Designing an antibody Fv against a Haliscomenobacter DUF4377 domain-containing protein

Target sequence: MRNSTILLMALFLLLGCQKEVKTLEEGVFIRIENTSKYTYQDIKVSITEEKFYEPLAPGTSSAYQRFSKAFRYAYIELKINNKRYGLQPIDYVGEEELKDGKYTYQLNVEDTSSLSRQLNLTFKKD

Starting Fv: VH: QVQLVQSGAEVKKPGASVKVSCKAFGYTSTNPYMHWVRQAPGQGLEWVGWININSGKTNYAQKFQGRVTMTRDTSISTAYMELSRLRSDDTAVYYCARLGDTENSRQYTSYWGQGTMVTVSS VL: DIQMTQSPSSVSASVGDRVTIACRASQSFRATLNWYQQRPGKAPQLLIYAVFLLASGVPSRFSGSGSGTDFTLTINSLQPEDFATYYCQQLHRGVLTFGGGTKLEIK

Modelled complex:
């Protein structure tokens, strides 16, 4: 049974799973990985809610954060040397929700001398 | 190097139909959505709908439901918008446009045709 | 559907001025907001996407900001070629909506 909705049983009176039901954390956990050669600051990820991540040195990953729902893409913005970078999600129809689990948004910027401020996102299931 | 070339101006009477074509030149596979947007003289931009040129799936603005049909012919890289039961307030420039990003590239694209003037007069 | 309200509907300004144009959505949405410039007799052209990202070739005097329901386009040091009409635009659940436009006139 790979039920990502780990059994949430907050019951003390029911048979079988009495009293010692431990609420298992379920959900979609997203971390950011910095695959660029630049330090990322002011990392914001917006899906149904906004979350902020700690600054990331090149080649490092953040801690995971839980989202109530998420997708393979998100609105993301951050700063490199006080300049804002970002990407825009597709929102046409039918984007599939991620199942419970851990995921990484790998973010890259190849060249900050370019006028483009677009992030490159690679989505990975962990 | 994407270029969208539309059919020429049309003059129609109320009650008639018009079919505007939009032929794509250059590489367009990164964004399958073709939007149609119109602009009445002196007025703002109004979205009519889109067609996914790969699947043929359409989505129309509520205002145009039942009067607009969007189709495409992939063999000649051409999309069409047909508007029926024309009335004088359908007089506008009609644009085709490739707007939005693709699932895989995350780059936003914006390519517009030159516009097709459709005049509806009694 | 989400309605977009732009203000002002027109603005008159001098070369060198800073101009700010507002766009308000009738509700918050997950999709982001784009800005288009339309010069007289021309098709619209993308200016800004994802609220603040400049499209290719757009001068740095243009900037965008905002979140939730309130968004702005700012033009610093207005130039004569900036005489145009500006539209905000969003796409939410497959429905695309433009604001009513803001006509920028040079004094």
């Amino acid at each position: 049974m790979r039920n990502s909705t780990i059994l949430l049983m907050a019951l003390f009176l029911l048979l079988g799973c009495q009293k010692e039901v431990k609420t298992l954390e379920e959900g979609v956990f997203i971390r950011i990985e910095n695959t660029s050669k630049y330090t990322y600051q002011d990392i914001k990820v917006s899906i149904t809610e906004e979350k902020f991540y700690e600054p990331l040195a090149p080649g490092t990953s953040s801690a995971y954060q839980r989202f109530s729902k998420a997708f393979r893409y998100a609105y993301i913005e951050l700063k490199i040397n006080n300049k804002r970078y970002g990407l825009q999600p597709i929102d046409y129809v039918g984007e599939e929700e991620l199942k419970d689990g851990k995921y990484t948004y790998q973010l890259n910027v190849e060249d900050t001398s370019s006028l483009s401020r677009q992030l490159n996102l690679t989505f990975k299931k962990d | 190097q994407v270029q969208l070339v539309q059919s020429g101006a049309e003059v129609k009477k109320p009650g008639a139909s018009v079919k505007v074509s939009c032929k794509a030149f250059g590489y367009t596979s990164t964004n399958p959505y073709m939007h149609w947007v119109r602009q009445a003289p002196g007025q703002g931009l109004e979205w009519v709908g889109w067609i996914n040129i790969n699947s043929g799936k359409t989505n129309y603005a509520q205002k145009f439901q039942g009067r607009v049909t969007m189709t495409r012919d992939t063999s000649i890289s051409t999309a069409y918008m047909e508007l029926s039961r024309l009335r004088s307030d359908d007089t506008a420039v009609y644009y085709c446009a490739r707007l939005g990003d693709t699932e895989n590239s995350r780059q936003y694209t914006s390519y517009w045709g030159q516009g097709t003037m459709v005049t509806v007069s009694s | 559907d989400i309605q977009m309200t732009q203000s002002p509907s027109s603005v008159s300004a001098s070369v060198g001025d800073r101009v700010t144009i507002a766009c308000r959505a009738s509700q918050s949405f997950r999709a982001t907001l784009n800005w288009y410039q339309q010069r007289p007799g021309k098709a619209p052209q993308l200016l800004i996407y994802a609220v603040f990202l400049l499209a290719s070739g757009v001068p740095s005097r243009f900037s965008g900001s905002g979140s939730g329901t309130d968004f702005t386009l700012t033009i610093n040091s207005l130039q004569p070629e900036d005489f145009a009409t500006y539209y905000c635009q969003q796409l939410h659940r497959g429905v695309l909506t433009f604001g009513g436009g803001t006509k920028l006139e040079i004094k």

The site spanned target strands carrying E77 and R84–G86, and loops carrying Q88–Y92 and R117–Q118. Initially, light-chain CDR-L2 lay against the strands, CDR-L3 hydrogen-bonded to target D91, and heavy-chain CDR-H3 reached target Q88 and Q118. Numbering is sequential along each chain. All structures and binding outcomes here are in silico predictions, not measurements.

1. Predicted affinity for the mutant with heavy-chain G100R and S105N and light-chain A50R and L91G went down. It could not be placed reliably, so its contacts were unknown. Light-chain A50 had rested against target Q88, and light-chain L91 against target D91 and Y92. Arginine may have crowded the first spot, while glycine removed the side chain at the second.

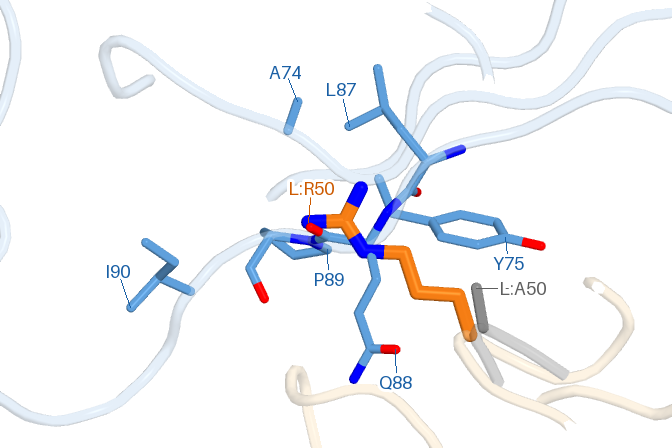
Light-chain A50R laid onto the earlier pose, with the old side chain gray, the new one orange, and target residues including Y75 and Q88 blue. These views use one predicted model apiece and draw its polar contacts as dashes; only those that persist from model to model count as bonds in the text.

2. Heavy-chain N31S and Q107E with light-chain L33Y and R93S weakened predicted binding, leaving no dependable pose. Only light-chain R93 had made firm contact, bonding to target D91 through its backbone. Serine could do the same, so the contacts did not explain the result.

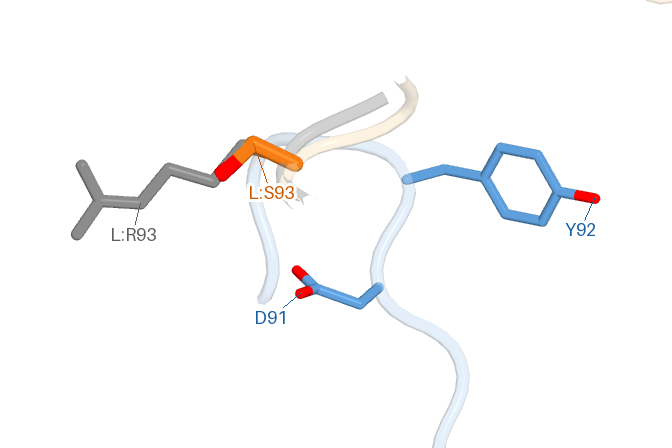
Light-chain R93S on the earlier pose, beside target D91 and Y92.

3. With heavy-chain D101I, R106F and Y108T and light-chain L53V, modelled target engagement was reduced, and the placement was uncertain. Heavy-chain R106 had hydrogen-bonded to the target Q88 backbone, which a phenylalanine side chain cannot do. Shortening heavy-chain Y108 and light-chain L53 may also have cost packing against target Q88, G86 and R117.

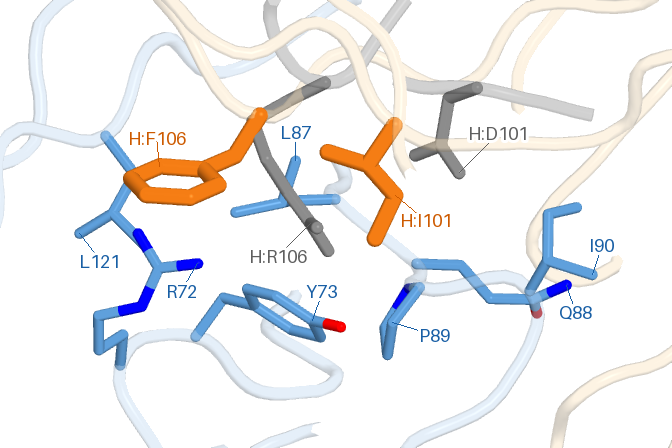
Heavy-chain R106F and D101I near target Y73, Q88 and I90.

4. Our model estimated that heavy-chain Y33F and T102I with light-chain Y49T and L53I diminished binding. No clear pose emerged. Light-chain Y49, a framework residue, had packed against and hydrogen-bonded to target Q118, and threonine was probably too short to reach. The starting Fv remained the current lead.

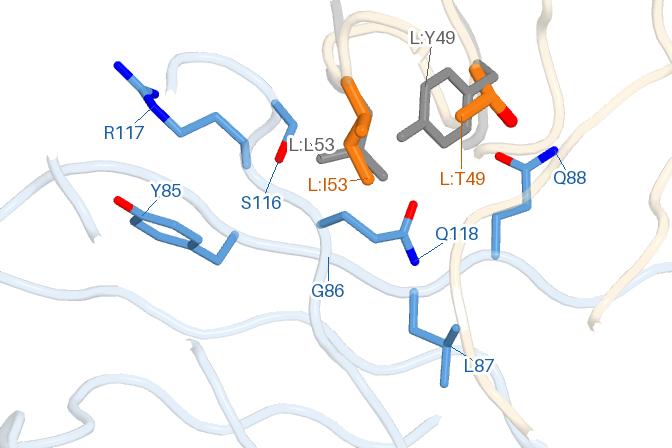
Light-chain L53I and Y49T near target G86, R117 and Q118.

5. Predicted affinity for the mutant with heavy-chain N31D, L99F and D101Y and light-chain R93N went up, making it the current lead. Heavy-chain D101 had only grazed target I90, whereas tyrosine, offering both a ring and a hydroxyl, packed against and hydrogen-bonded to target Q118. Heavy-chain D31 and F99 made little or no contact, and light-chain N93 lost the bonds to target D91. The tyrosine was the likeliest contributor, though it was not tested alone.

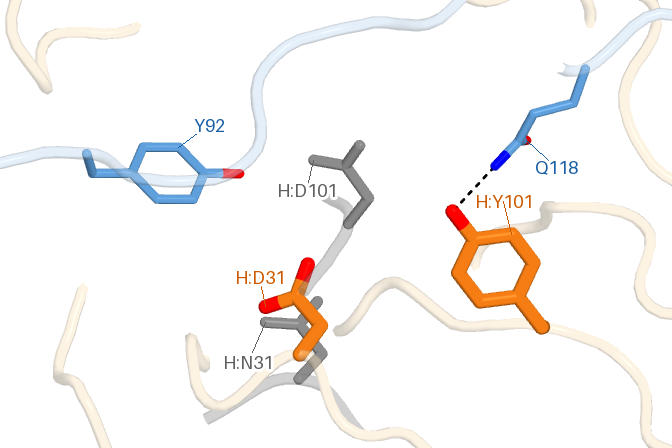
Heavy-chain D101Y and N31D near target Y92 and Q118, with the old binder laid onto the new pose.

6. Heavy-chain N59D with light-chain F29N, Y49T and G94N greatly weakened predicted binding, and the Fv found no reliable position. Light-chain F29 had covered target I47 and T48, and light-chain Y49 had held target Q118. Trading both rings for small polar groups plausibly removed that packing.

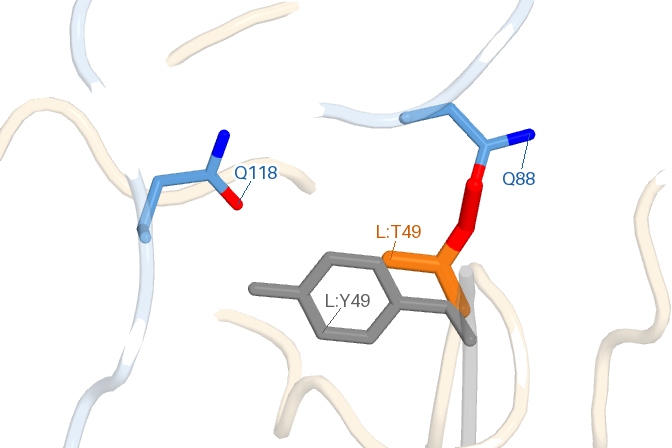
Light-chain Y49T beside target Q88 and Q118.

7. With heavy-chain H35F and light-chain F29Y, F52I and L96V, computed engagement fell far below the current lead's, with no trustworthy pose. Light-chain F52 had lain across target E77, R84 and Y85, a strand surface that may suit a flat ring better than branched isoleucine. Heavy-chain H35 and light-chain F29 had also touched the target, so the cause remained open.

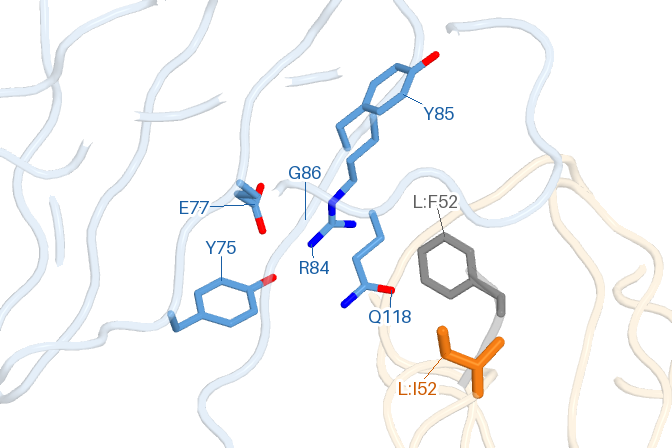
Light-chain F52I near target E77, R84 and Y85.

8. Our model estimated that light-chain T32P boosted binding, and it was carried forward. Threonine had packed against target Q88; proline kept that contact and added target Y75, whose aromatic ring is a natural partner for it. Heavy-chain Y101 gained a hydrogen bond to the target Q88 backbone, and heavy-chain Y108 and light-chain Y49 settled against that residue too. These gains apparently outweighed lost heavy-chain packing on target Y92.

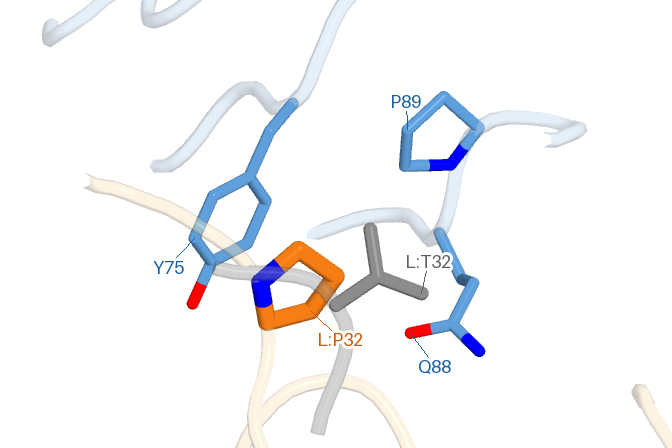
Light-chain T32P beside target Y75, Q88 and P89.

9. Predicted affinity for the light-chain A31W, Y49T, V51I and F52Y mutant went down sharply, and its contacts could not be assigned. Light-chain Y49 had bridged target Q88 and Q118, a span threonine was unlikely to cover. Tryptophan may also have been too bulky where alanine had skimmed target Y75.

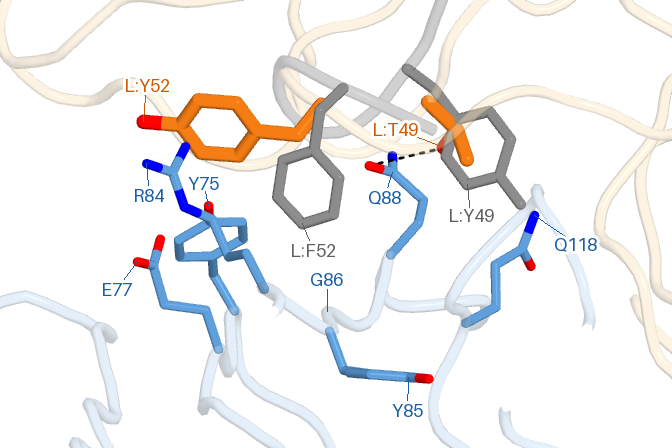
Light-chain F52Y and Y49T near target E77, R84, Q88 and Q118.

10. Heavy-chain I53T and Y101D with light-chain P32T and V51I weakened predicted binding. Heavy-chain D101 lost the tyrosine's bond to the target Q88 backbone, and light-chain T32 met target P89 instead of Y75 and Q88. Heavy-chain packing on target Y92 returned but did not compensate. The two reversions were the likely cause, since the other positions made little contact.

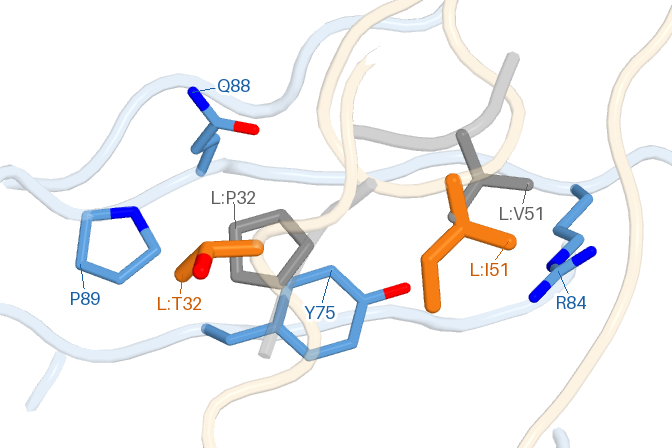
Light-chain P32T and V51I near target Y75, Q88 and P89.

11. With heavy-chain S29F and light-chain A31S, N34D and V51I, modelled engagement improved, and this mutant became the current lead. On the light chain, S31 brought a hydroxyl and hydrogen-bonded to target D91, the larger I51 packed more fully against target Y75, and D34 kept the bond to target Q88. Heavy-chain F29 made no lasting contact, while heavy-chain R106 gained a bond to the target L121 backbone. No single edit could be credited.

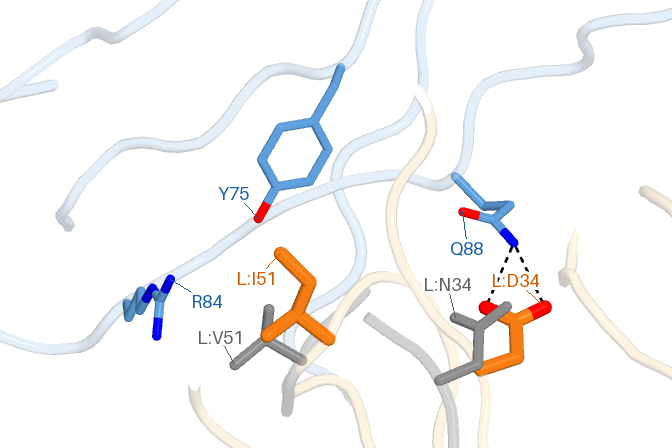
Light-chain V51I and N34D near target Y75, R84 and Q88.

12. Our model estimated that heavy-chain R106W greatly diminished binding. Arginine had hydrogen-bonded to the target L121 backbone and, through its own backbone, to target Q118. Tryptophan only packed against target N120, and heavy-chain Y108 also lost its backbone bond to target Q118. This isolated edit suggested that the position needed a long, flexible hydrogen-bond donor.

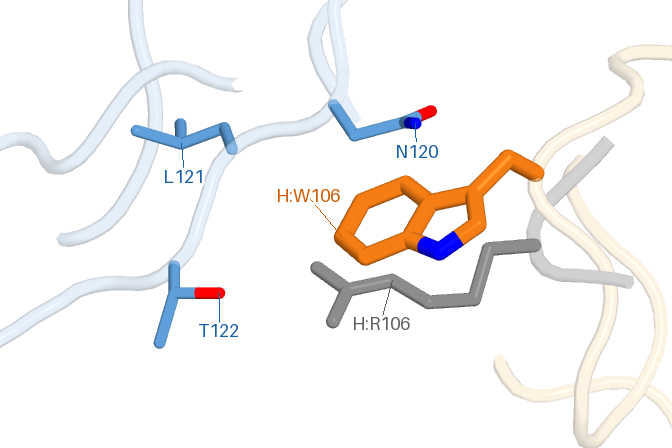
Heavy-chain R106W beside target N120, L121 and T122.

13. Predicted affinity for the mutant with heavy-chain M34V, Y101D and Q107H and light-chain P32T went down steeply, leaving the pose unresolved. Heavy-chain Y101 had nestled among target Q88, I90 and Q118, and light-chain P32 against target Y75 and P89. Losing both rings was again the probable cause.

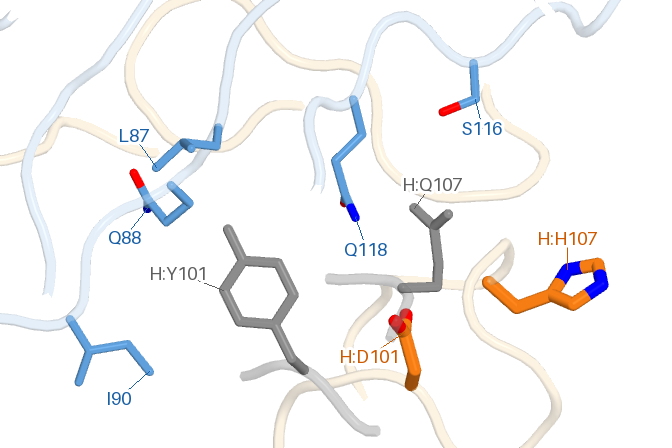
Heavy-chain Y101D and Q107H on the earlier pose, near target Q88, S116 and Q118.

14. Heavy-chain Y33I, I53T, T102D and T109G improved predicted binding and were all kept. Only the first position made steady contact, exchanging tyrosine's packing on target Y92 for isoleucine's on the helical target residues V93 and G94. Heavy-chain Y101 also reached target Y73 and L87. A compact hydrophobe may have suited that helix, although the other edits could have reshaped the loops.

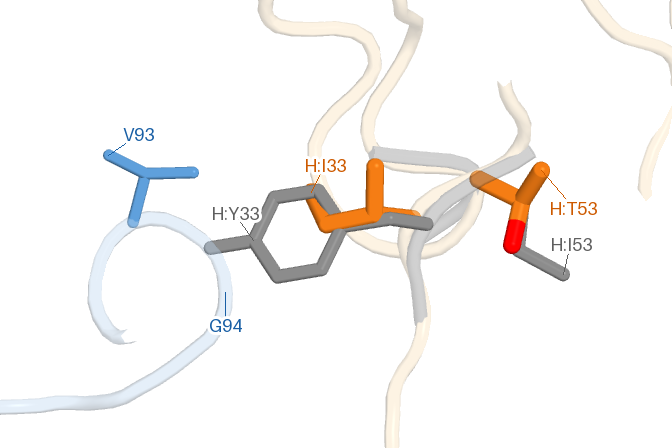
Heavy-chain Y33I and I53T with target V93 and G94, the old binder laid onto the new pose.

15. With heavy-chain D31E and R106K and light-chain A50F and L91K, computed engagement was greatly reduced relative to the current lead. Light-chain F50 spread beyond target Q88 onto I76, E77, G86 and L87, and heavy-chain E31 met target I90. However, heavy-chain K106 lost the bond to target L121, light-chain K91 left target D91, and light-chain P32 left target P89. The added bulk may have displaced more useful contacts.

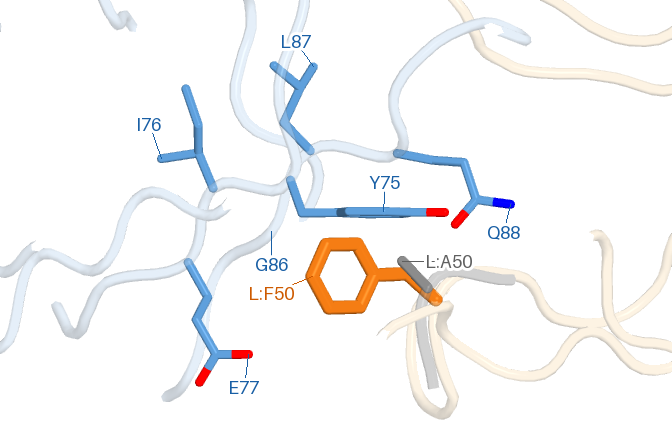
Light-chain A50F near target I76, E77, G86 and Q88.

The best design overall was mutant 14, predicted to bind far better than the start and carrying the edits of mutants 5, 8, 11 and 14: VH: QVQLVQSGAEVKKPGASVKVSCKAFGYTFTDPIMHWVRQAPGQGLEWVGWINTNSGKTNYAQKFQGRVTMTRDTSISTAYMELSRLRSDDTAVYYCARFGYDENSRQYGSYWGQGTMVTVSS VL: DIQMTQSPSSVSASVGDRVTIACRASQSFRSPLDWYQQRPGKAPQLLIYAIFLLASGVPSRFSGSGSGTDFTLTINSLQPEDFATYYCQQLHNGVLTFGGGTKLEIK

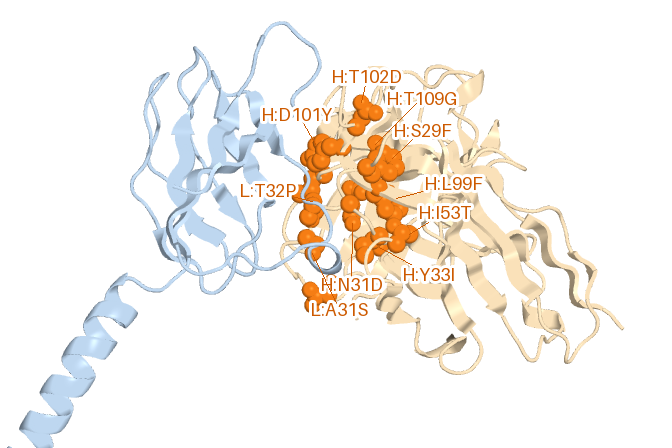
The whole final complex, with the target pale blue, the binder pale orange, and side chains that differ from the start as orange spheres.

The predictions favored a binder that surrounded target Q88 and Q118 with tyrosines, at heavy-chain 101 and 108 and light-chain 49, combining ring packing with hydrogen bonds. The clearest evidence, from single edits, supported proline at light-chain 32 against target Y75 and arginine at heavy-chain 106 reaching the target backbone. Grouped edits pointed less firmly to compact hydrophobes at heavy-chain 33 and light-chain 51, a small polar residue at light-chain 31, and keeping light-chain F52, L53 and L91 for packing.

The predictions disfavored tryptophan at heavy-chain 106, and mutants with phenylalanine or even lysine there also fell behind. So did every mutant that shortened light-chain Y49, enlarged light-chain A50 or returned heavy-chain Y101 to aspartate, although those edits always came with others.